The target is an SMI1/KNR4 family protein from an unclassified Ruminococcus.

Target sequence: MNIAEKYMTDMELNEPSNPLEINKTEDKLKIKFPEQYKKFLLSHNGAEGSIGENSYLVIWSIEDIISLNEEYGVFEFTPEILYFGSDGGDMAYAFDRRNSAVKIVEIPFESISVNDAVTLSDDFDDFIKLIYNR

Starting nanobody, numbered sequentially rather than by an antibody scheme: QVQLQESGGGLVQAGDSLRLSCTTSGSISSFVAMGWFRQAPGEEREFGASIRRNGVTNYADSVKGRFTISRDNAKNTVYLQMNSLKAEDTAVYYCAAGQNYNRPFKTSPDYWGQGTQVTVSS

Folding the sequences together gives this model.
């Protein structure tokens, strides 16, 4: 049972991403996305809705990643952090690439400092489980 | 009801400056972004400039260095200072606002003003 079938049953799940668009985005950003995240995008190019009993989750489509990160000043102020979604409110969810192993963090959208980031999990699937169980 | 009211448009000569204003009916700090788009005759509306609640600004390449977006929260007003105007800057300028961090402001603002005409004679 994949992560979406188990934890994301109340969410609106998008159609699969274009694999070429994922590759283009990685090339333009000069990064490698976590494999679990790419696997999710290949099945669902984003998602939005209630998750678990207490949480809301937005995962952006791959086509929006660069423009949204540019709009929030990520490339200027927090370039080791890459936003990929949110709680539907003021908190972004992001990949934190400051260390050799990519982690997932939450950070306020209005922050311009990596010091405001709070580590949530070591990988994408555990991130989904964590938000589900909040 | 959110209402955005532009002012300051007009006819100017190439090389001149102009300042547009946009006043909102509610608190400007309730928006996550505000900005300006423009639409030249026969063209699609295009992004010009934006300012986020935290003060981060973004500009289209065509106006970067010539236009400056700013705001005055006490007056619930966003400004677009347009310097070194060119004939290609002739357009209707629209104020816009966004309330959702998950929607790209550059392509999907939530609210629009009525527009103000800027005409630059060469």
């Amino acid at each position: 049972m994949n992560i979406a079938e188990k934890y994301m049953t109340d969410m609106e799940l998008n159609e699969p991403s274009n694999p070429l668009e994922i590759n283009k985005t990685e090339d333009k950003l000069k990064i490698k996305f976590p494999e679990q995240y790419k696997k999710f995008l290949l099945s669902h190019n984003g998602a939005e809705g209630s998750i678990g009993e207490n949480s809301y989750l937005v995962i952006w489509s791959i086509e929006d990643i660069i423009s949204l990160n540019e709009e929030y000043g990520v490339f200027e102020f927090t370039p080791e952090i890459l936003y990929f979604g949110s709680d539907g409110g003021d908190m972004a969810y992001a990949f934190d690439r400051r260390n050799s192993a990519v982690k997932i963090v939450e950070i306020p959208f209005e922050s311009i400092s990596v010091n405001d980031a709070v580590t949530l999990s070591d990988d994408f699937d555990d991130f989904i489980k964590l938000i589900y169980n909040r | 009801q959110v209402q955005l009211q532009e002012s300051g448009g007009g006819l100017v000569q190439a090389g001149d400056s102009l300042r547009l204003s946009c006043t909102t009916s509610g608190s400007i700090s309730s928006f996550v972004a505000m900005g300006w788009f423009r639409q030249a005759p026969g063209e699609e509306r295009e992004f010009g400039a934006s300012i986020r609640r935290n003060g981060v600004t973004n500009y289209a390449d065509s106006v970067k260095g010539r236009f400056t977006i700013s705001r005055d929260n006490a007056k619930n007003t966003v400004y677009l200072q347009m310097n070194s105007l060119k004939a290609e800057d002739t357009a209707v300028y629209y104020c816009a606002a966004g309330q959702n961090y998950n929607r790209p402001f550059k392509t999907s603002p939530d609210y629009w003003g009525q527009g103000t005409q800027v005409t630059v004679s060469s």

All structures here are predicted, and every verdict on binding is computed from them rather than measured.

The first mutant is Asn54Tyr+Asn102Phe. In the binder's CDR2, Asn54 rests against target Glu110 and hydrogen-bonds to its backbone, while in CDR3, Asn102 lies on target Val58 and hydrogen-bonds to Trp60 and Ser86. Once both mutations are in the sequence, predicted affinity is far lower than that of the starting design. No reliable pose emerges. Replacing two small amides with rings may cost hydrogen bonds or cause crowding, but neither mutation can be blamed individually.

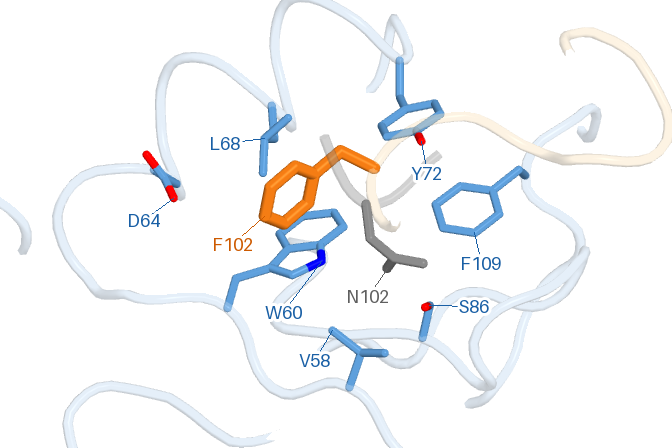
Asn102Phe near target Val58, Trp60 and Ser86, with the old side chain in gray, the new one in orange and target residues in blue. The close-ups each come from a single predicted structure, whose polar contacts are dashed; the text goes by what most predictions agree on, which may be fewer bonds.

Val56Arg replaces a CDR2 valine that leans on target Phe77. Under this mutation, modelled affinity holds about steady, and the starting design is kept. The arginine lies along target Tyr72 and Gly73 and hydrogen-bonds to the Tyr72 backbone. Meanwhile, binder Asn54 and Asn58 lose their bonds to the backbones of target Glu110 and Glu71, respectively, so gains and losses plausibly cancel.

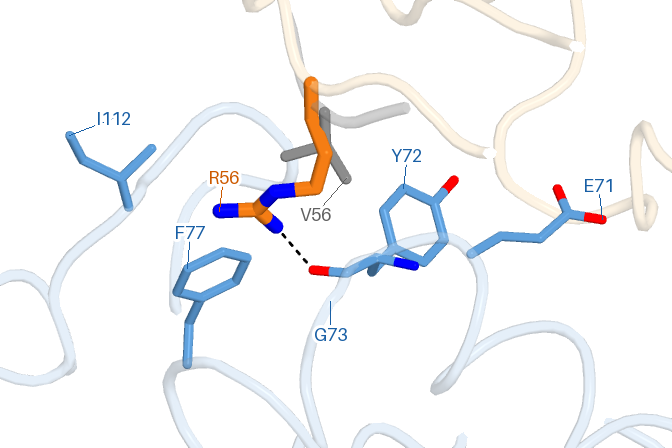
Val56Arg with target Tyr72, Gly73 and Phe77.

Tyr101Arg alters a CDR3 tyrosine that sits among target Tyr72, Asp90 and Phe109, hydrogen-bonding to Glu110 and, through its own backbone, to Tyr72. Against the best design so far, predicted binding is far weaker. The mutant cannot be placed on the target with confidence. Although arginine could complement the nearby acids, the site seems to need the shape and packing of a ring.

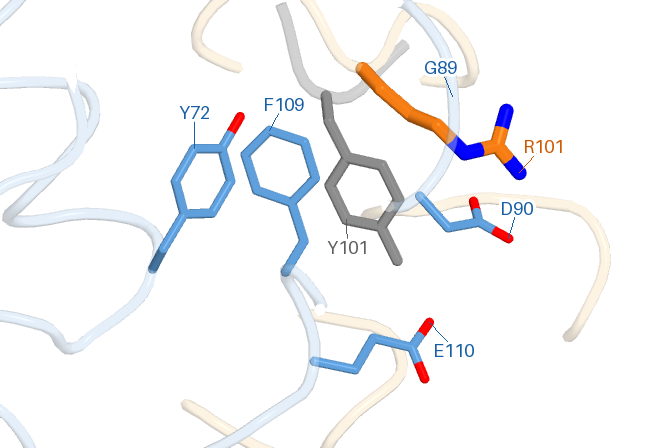
Tyr101Arg, laid onto the earlier design's pose, with target Tyr72, Asp90, Phe109 and Glu110.

Arg103Tyr changes a CDR3 residue that only grazes target Leu68. With tyrosine here, affinity is expected to stay about the same, and the mutation is not retained. The ring makes only glancing contact with target Glu48 and Leu68. This position probably lies at the edge of the interface, where neither side chain contributes much.

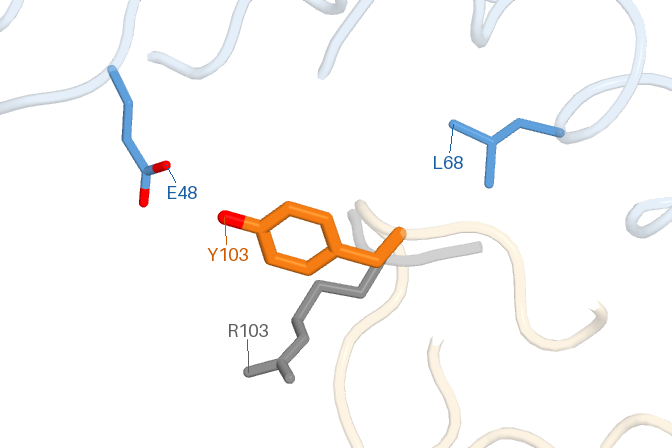
Arg103Tyr with target Glu48 and Leu68.

Phe105Gly removes the side chain of a CDR3 residue whose backbone hydrogen-bonds to target Glu71. Compared with the best design so far, its computed binding is judged far worse. The model settles on no dependable pose. Glycine could in principle form the same backbone bond, so the phenyl ring may serve to hold the loop in shape, where glycine would make it flexible.

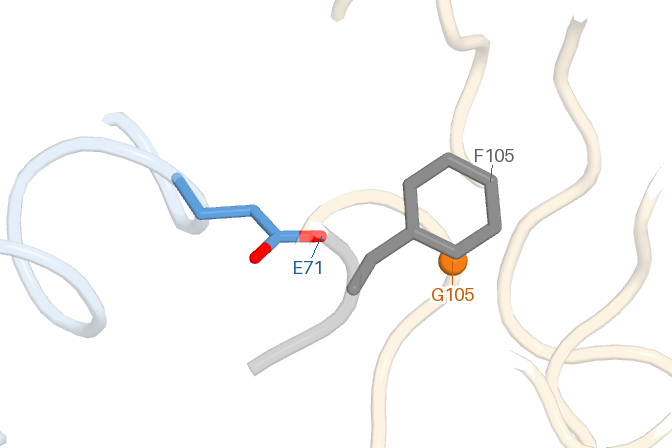
Phe105Gly beside target Glu71.

Arg52Lys exchanges one positive side chain for another at a CDR2 position resting on target Tyr72. Once lysine is in the sequence, predicted affinity is lower. It still touches target Tyr72, and also meets Glu71 through packing, a salt bridge and a hydrogen bond to that residue's backbone. These contacts do not explain the decline, and they show that an added salt bridge need not improve a design.

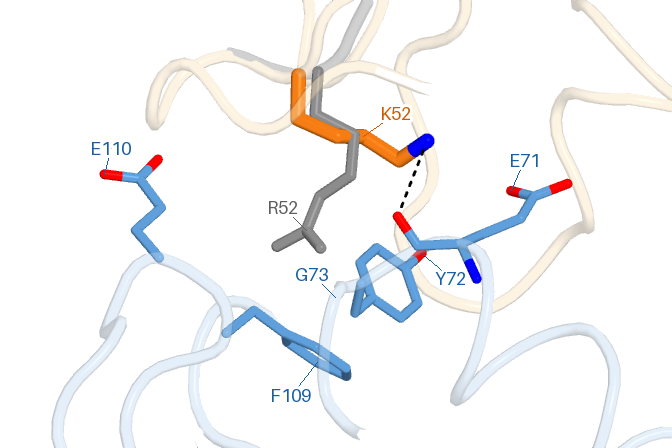
Arg52Lys with target Glu71 and Tyr72.

Lys106Arg makes the opposite exchange in CDR3, where the lysine forms a salt bridge with target Glu70, lies against Glu71 and bonds to it through the binder backbone. Under this mutation, computed affinity is essentially level, and lysine stays. The arginine only brushes the two glutamates, which suggests that the lysine's contacts add little net stability.

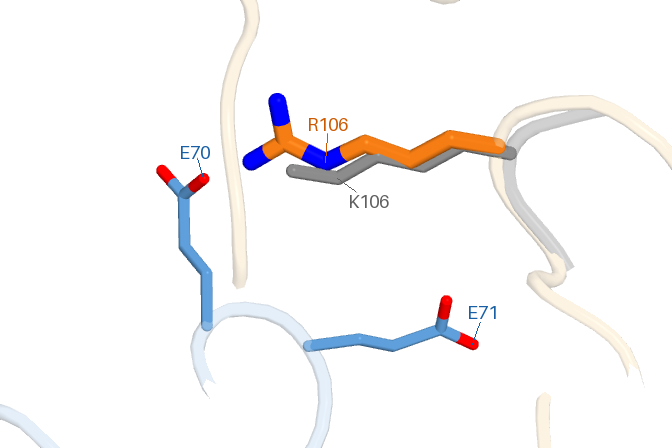
Lys106Arg with target Glu70 and Glu71.

Asn102Tyr replaces the binder asparagine that touches target Val58 and hydrogen-bonds to Trp60 and Ser86. Against the best design so far, predicted binding is roughly equivalent, so asparagine is kept. The tyrosine spreads over target Glu48, Val58 and Gly88, while binder Tyr101 loses its packing with target Tyr72, and binder Lys106 its salt bridge. The broader contact may offset these losses and the missing hydrogen bonds. A ring can evidently fit here, so bulk at position 102 alone is unlikely to explain the first mutant.

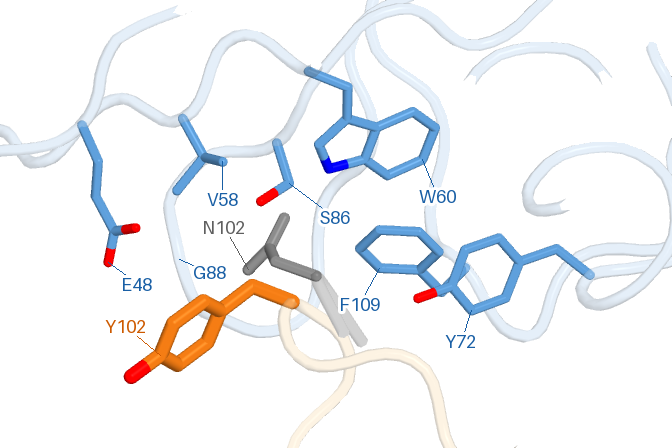
Asn102Tyr among target Glu48, Val58, Trp60, Ser86 and Gly88.

Asn102Ile+Phe105Tyr changes that same hydrogen-bonding asparagine together with the phenylalanine whose backbone meets target Glu71. With this pair, affinity is expected to decrease. The isoleucine touches target Gly88, and the new tyrosine preserves the backbone bond. Binder Tyr101 loses its backbone bond to target Tyr72, and binder Lys106 its polar links to target Glu70 and Glu71. CDR3 may be seated less well, although either mutation could be responsible.

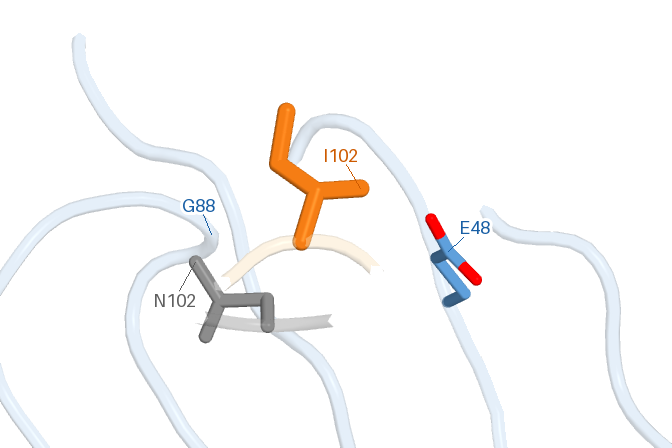
Asn102Ile near target Glu48 and Gly88, with the old binder laid onto the new pose.

Tyr101Phe+Phe105Arg removes the hydroxyl from the binder tyrosine that bonds to target Glu110, and puts a charge on the residue whose backbone bonds to target Glu71. Set beside the best design so far, its modelled binding is judged much worse. No trustworthy pose is found. The lost hydroxyl may matter, as may the lost ring at position 105, which would agree with Phe105Gly.

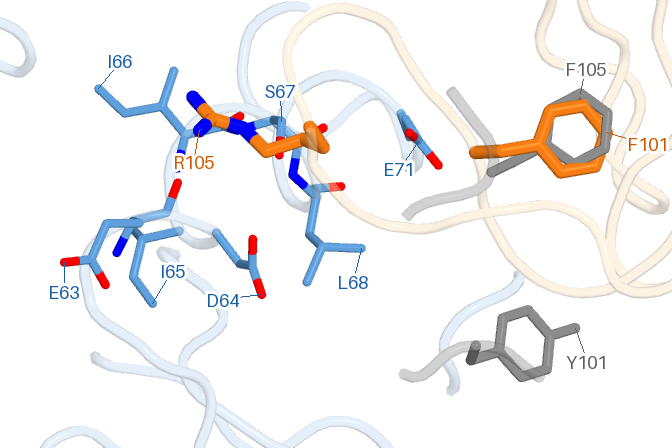
Tyr101Phe+Phe105Arg, laid onto the earlier design's pose, with target Asp64, Ser67, Leu68 and Glu71.

Val32Ile lengthens a CDR1 residue that has no consistent contact with the target. Once isoleucine is in the sequence, predicted affinity is higher, and this mutant replaces the starting design as the best design so far. The new side chain just reaches target Tyr72. So light a touch hardly explains the gain, but the extra carbon may fill a gap or support the neighboring binding loops.

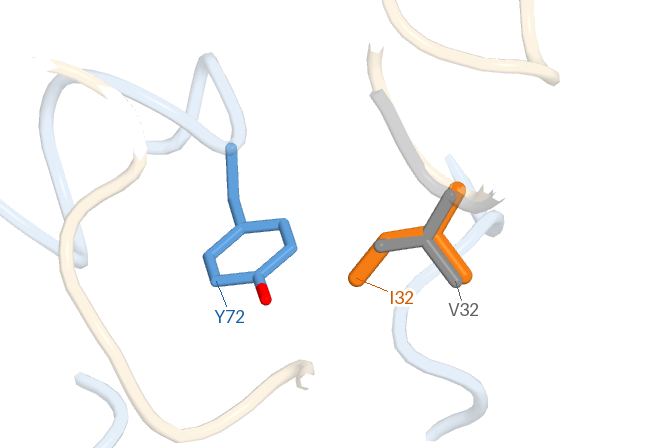
Val32Ile beside target Tyr72.

Asn100Tyr+Pro104Ser alters CDR3 on this new background. Binder Asn100 has no lasting target contact, whereas Pro104 lies against target Asp64 and Leu68. Under the pair, computed affinity goes up, and both mutations are carried forward. The serine hydrogen-bonds to target Glu71, and the tyrosine finds no steady partner. Elsewhere, binder Tyr101 and Asn102 stop packing against target Gly89 and Trp60, respectively, and binder Lys106 loses its salt bridge. The new bond may outweigh those losses, though an indirect contribution from the tyrosine cannot be excluded.

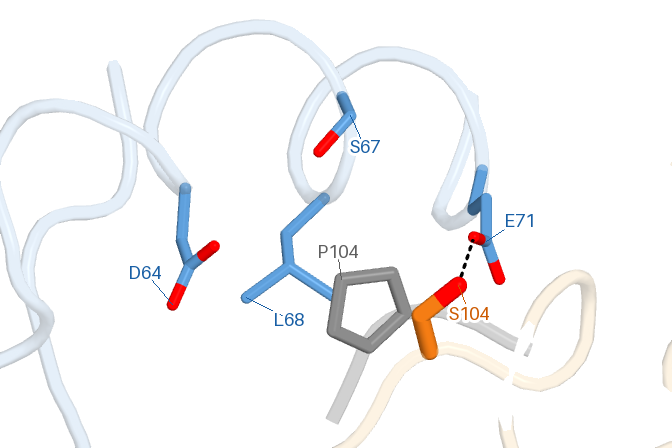
Pro104Ser with target Asp64, Ser67, Leu68 and Glu71.

Asn54Lys replaces the CDR2 asparagine that lies on target Glu110 and bonds to its backbone. Against the best design so far, predicted binding is much weaker. The lysine still touches target Glu110 and hydrogen-bonds to the backbones of Tyr72, Phe109 and Ser111. The contacts alone do not account for the drop. One possibility is that confining a long, charged side chain and stripping away its water costs more than these bonds return.

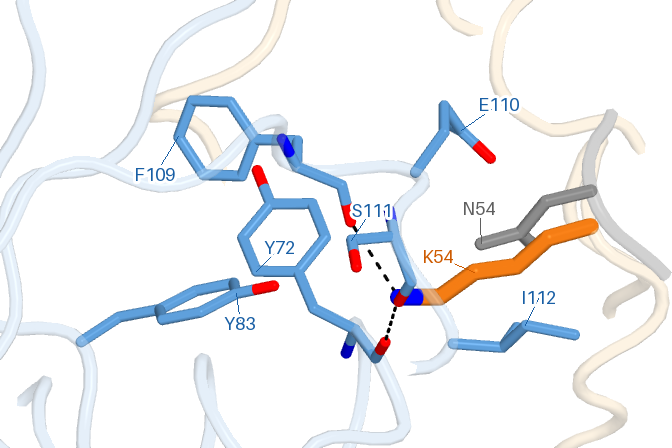
Asn54Lys among target Tyr72, Phe109, Glu110 and Ser111.

Ser104Arg replaces the CDR3 serine that hydrogen-bonds to target Glu71. With arginine here, affinity is expected to fall sharply. The new side chain lies against target Asp64 and Leu68, forms a salt bridge with Asp64 and hydrogen-bonds to Ser67, while binder Arg52 gains a bond to the backbone of target Glu71. These additions leave the result unexplained, but the serine's bond is gone, and a large residue may fit awkwardly against this target helix.

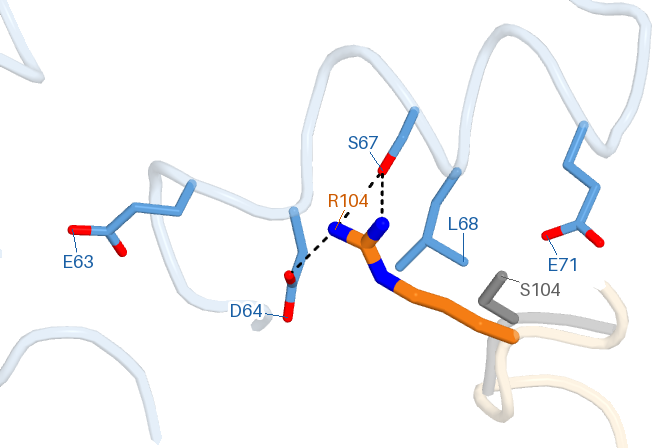
Ser104Arg with target Asp64, Ser67, Leu68 and Glu71.

Val56Ile+Phe105Met changes the binder valine that rests on target Gly73 and Phe77 and the phenylalanine whose backbone bonds to target Glu71. Compared with the best design so far, its computed binding is judged worse. Both new residues keep the old contacts, which therefore offer no explanation. A structural role for the ring at position 105 would fit the earlier mutants, but the isoleucine may also contribute.

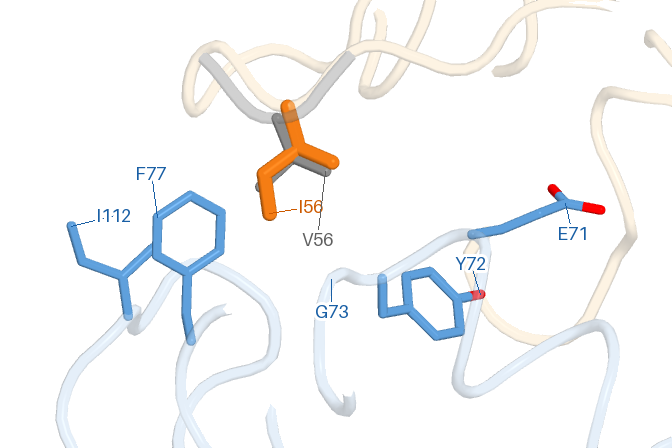
Val56Ile with target Gly73 and Phe77.

Asn102Phe+Lys106Val makes two CDR3 positions hydrophobic. Binder Asn102 now hydrogen-bonds to target Trp60 and Ser86 and, through its backbone, to Tyr72, while binder Lys106 leans on target Glu71. Once both are in the sequence, predicted affinity is far lower. The phenylalanine contacts target Val58, Ser86, Gly88 and Phe109, and its backbone bonds to Trp60 and Tyr72. The valine touches target Glu71 and adds a backbone bond to it. Losing polar side chains may be costly, but the earlier tolerance of Asn102Tyr cautions against blaming the ring alone.

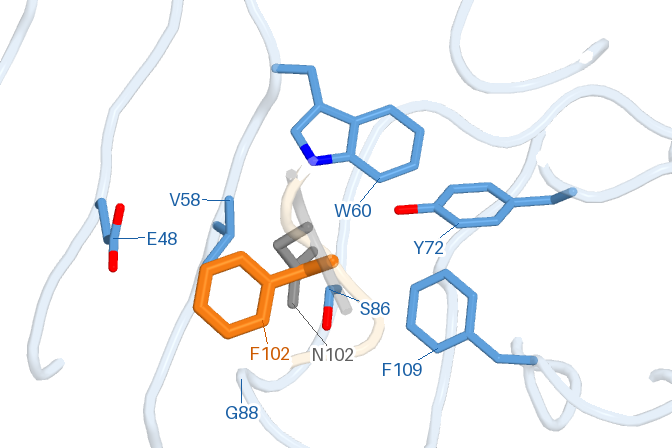
Asn102Phe among target Val58, Trp60, Ser86, Gly88 and Phe109.

Arg52Leu+Thr107Glu replaces the CDR2 arginine lying on target Tyr72 and a CDR3 threonine with no persistent target contact. Under these mutations, modelled affinity goes up, and both join the best design so far. The leucine keeps the contact with target Tyr72, and the glutamate has no steady partner. Leucine may cover the aromatic ring without the cost of partly burying a charge, which would also fit Arg52Lys, but its effect cannot be separated from that of the glutamate.

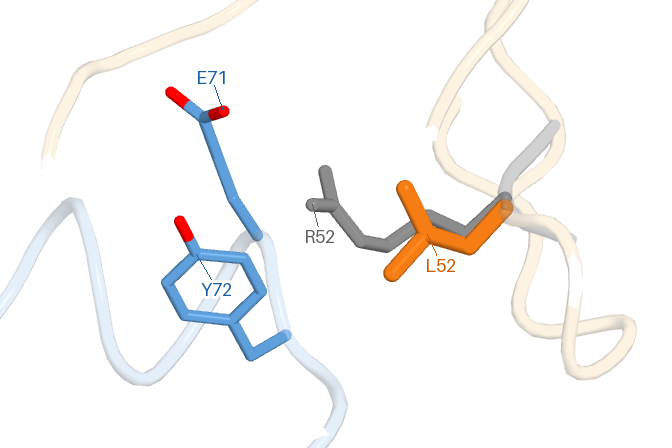
Arg52Leu with target Glu71 and Tyr72.

Gly98Lys+Ser104Pro adds a side chain to a CDR3 glycine that makes no regular target contact, and restores proline where serine bonds to target Glu71. Against the best design so far, predicted binding is far weaker, and neither mutation is kept. The proline rests on target Leu68, and the lysine does not steadily engage the target. Binder Asn58 and Lys106 gain contacts with target Glu71, but binder Val56 leaves target Gly73, and binder Asn102 loses its bonds to target Trp60 and Tyr72. Binder Glu107 also approaches the like-charged target Asp64. Either mutation could reshape CDR3, with lost hydrogen bonds and repulsion as likely costs.

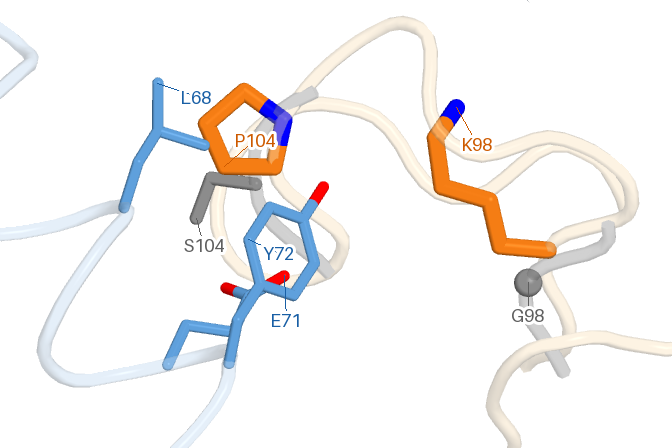
Gly98Lys+Ser104Pro with target Leu68, Glu71 and Tyr72.

The best design overall carries Val32Ile+Arg52Leu+Asn100Tyr+Pro104Ser+Thr107Glu. It is predicted to bind far better than the starting nanobody, and its interface is modelled with confidence.

Final sequence: QVQLQESGGGLVQAGDSLRLSCTTSGSISSFIAMGWFRQAPGEEREFGASILRNGVTNYADSVKGRFTISRDNAKNTVYLQMNSLKAEDTAVYYCAAGQYYNRSFKESPDYWGQGTQVTVSS

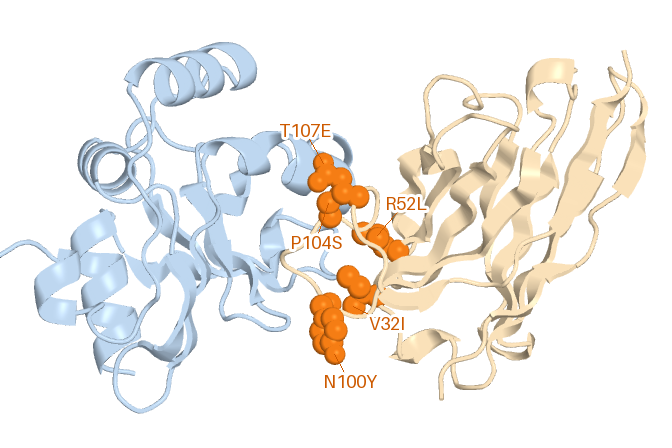
The whole final complex, with the target in pale blue, the binder in pale orange and the side chains that differ from the start as orange spheres.

The predictions favor a binder that surrounds target Tyr72 with aromatic and aliphatic side chains and places compact polar groups nearby. In CDR3, they favor tyrosine at position 101, against target Tyr72, Asp90 and Phe109 and bonded to Glu110. Asparagine at binder position 102 supplies bonds to target Trp60 and Ser86, although tyrosine is tolerated in the starting background. Binder Ser104 and the backbone of Phe105 hold target Glu71, with the phenyl ring probably supporting the loop.

In CDR2, the favored arrangement has binder Leu52 on target Tyr72, binder Arg53 and Asn54 on target Glu110, binder Val56 on target Gly73 and Phe77, and binder Asn58 bonded to the backbone of target Glu71. The salt-bridging Arg53 and Asn58 are never varied, so the case for them rests on contacts alone. In CDR1, isoleucine is preferred to valine at position 32. The binder's Leu52 with Glu107, and Tyr100 with Ser104, improve the predictions as pairs whose individual shares are unknown.

The predictions disfavor lysine at binder positions 52 and 54, arginine at 101 and 104, and glycine at 105. Although this target surface is rich in acidic residues, no mutant that adds a positive side chain improves predicted binding, even when it forms new hydrogen bonds or a salt bridge.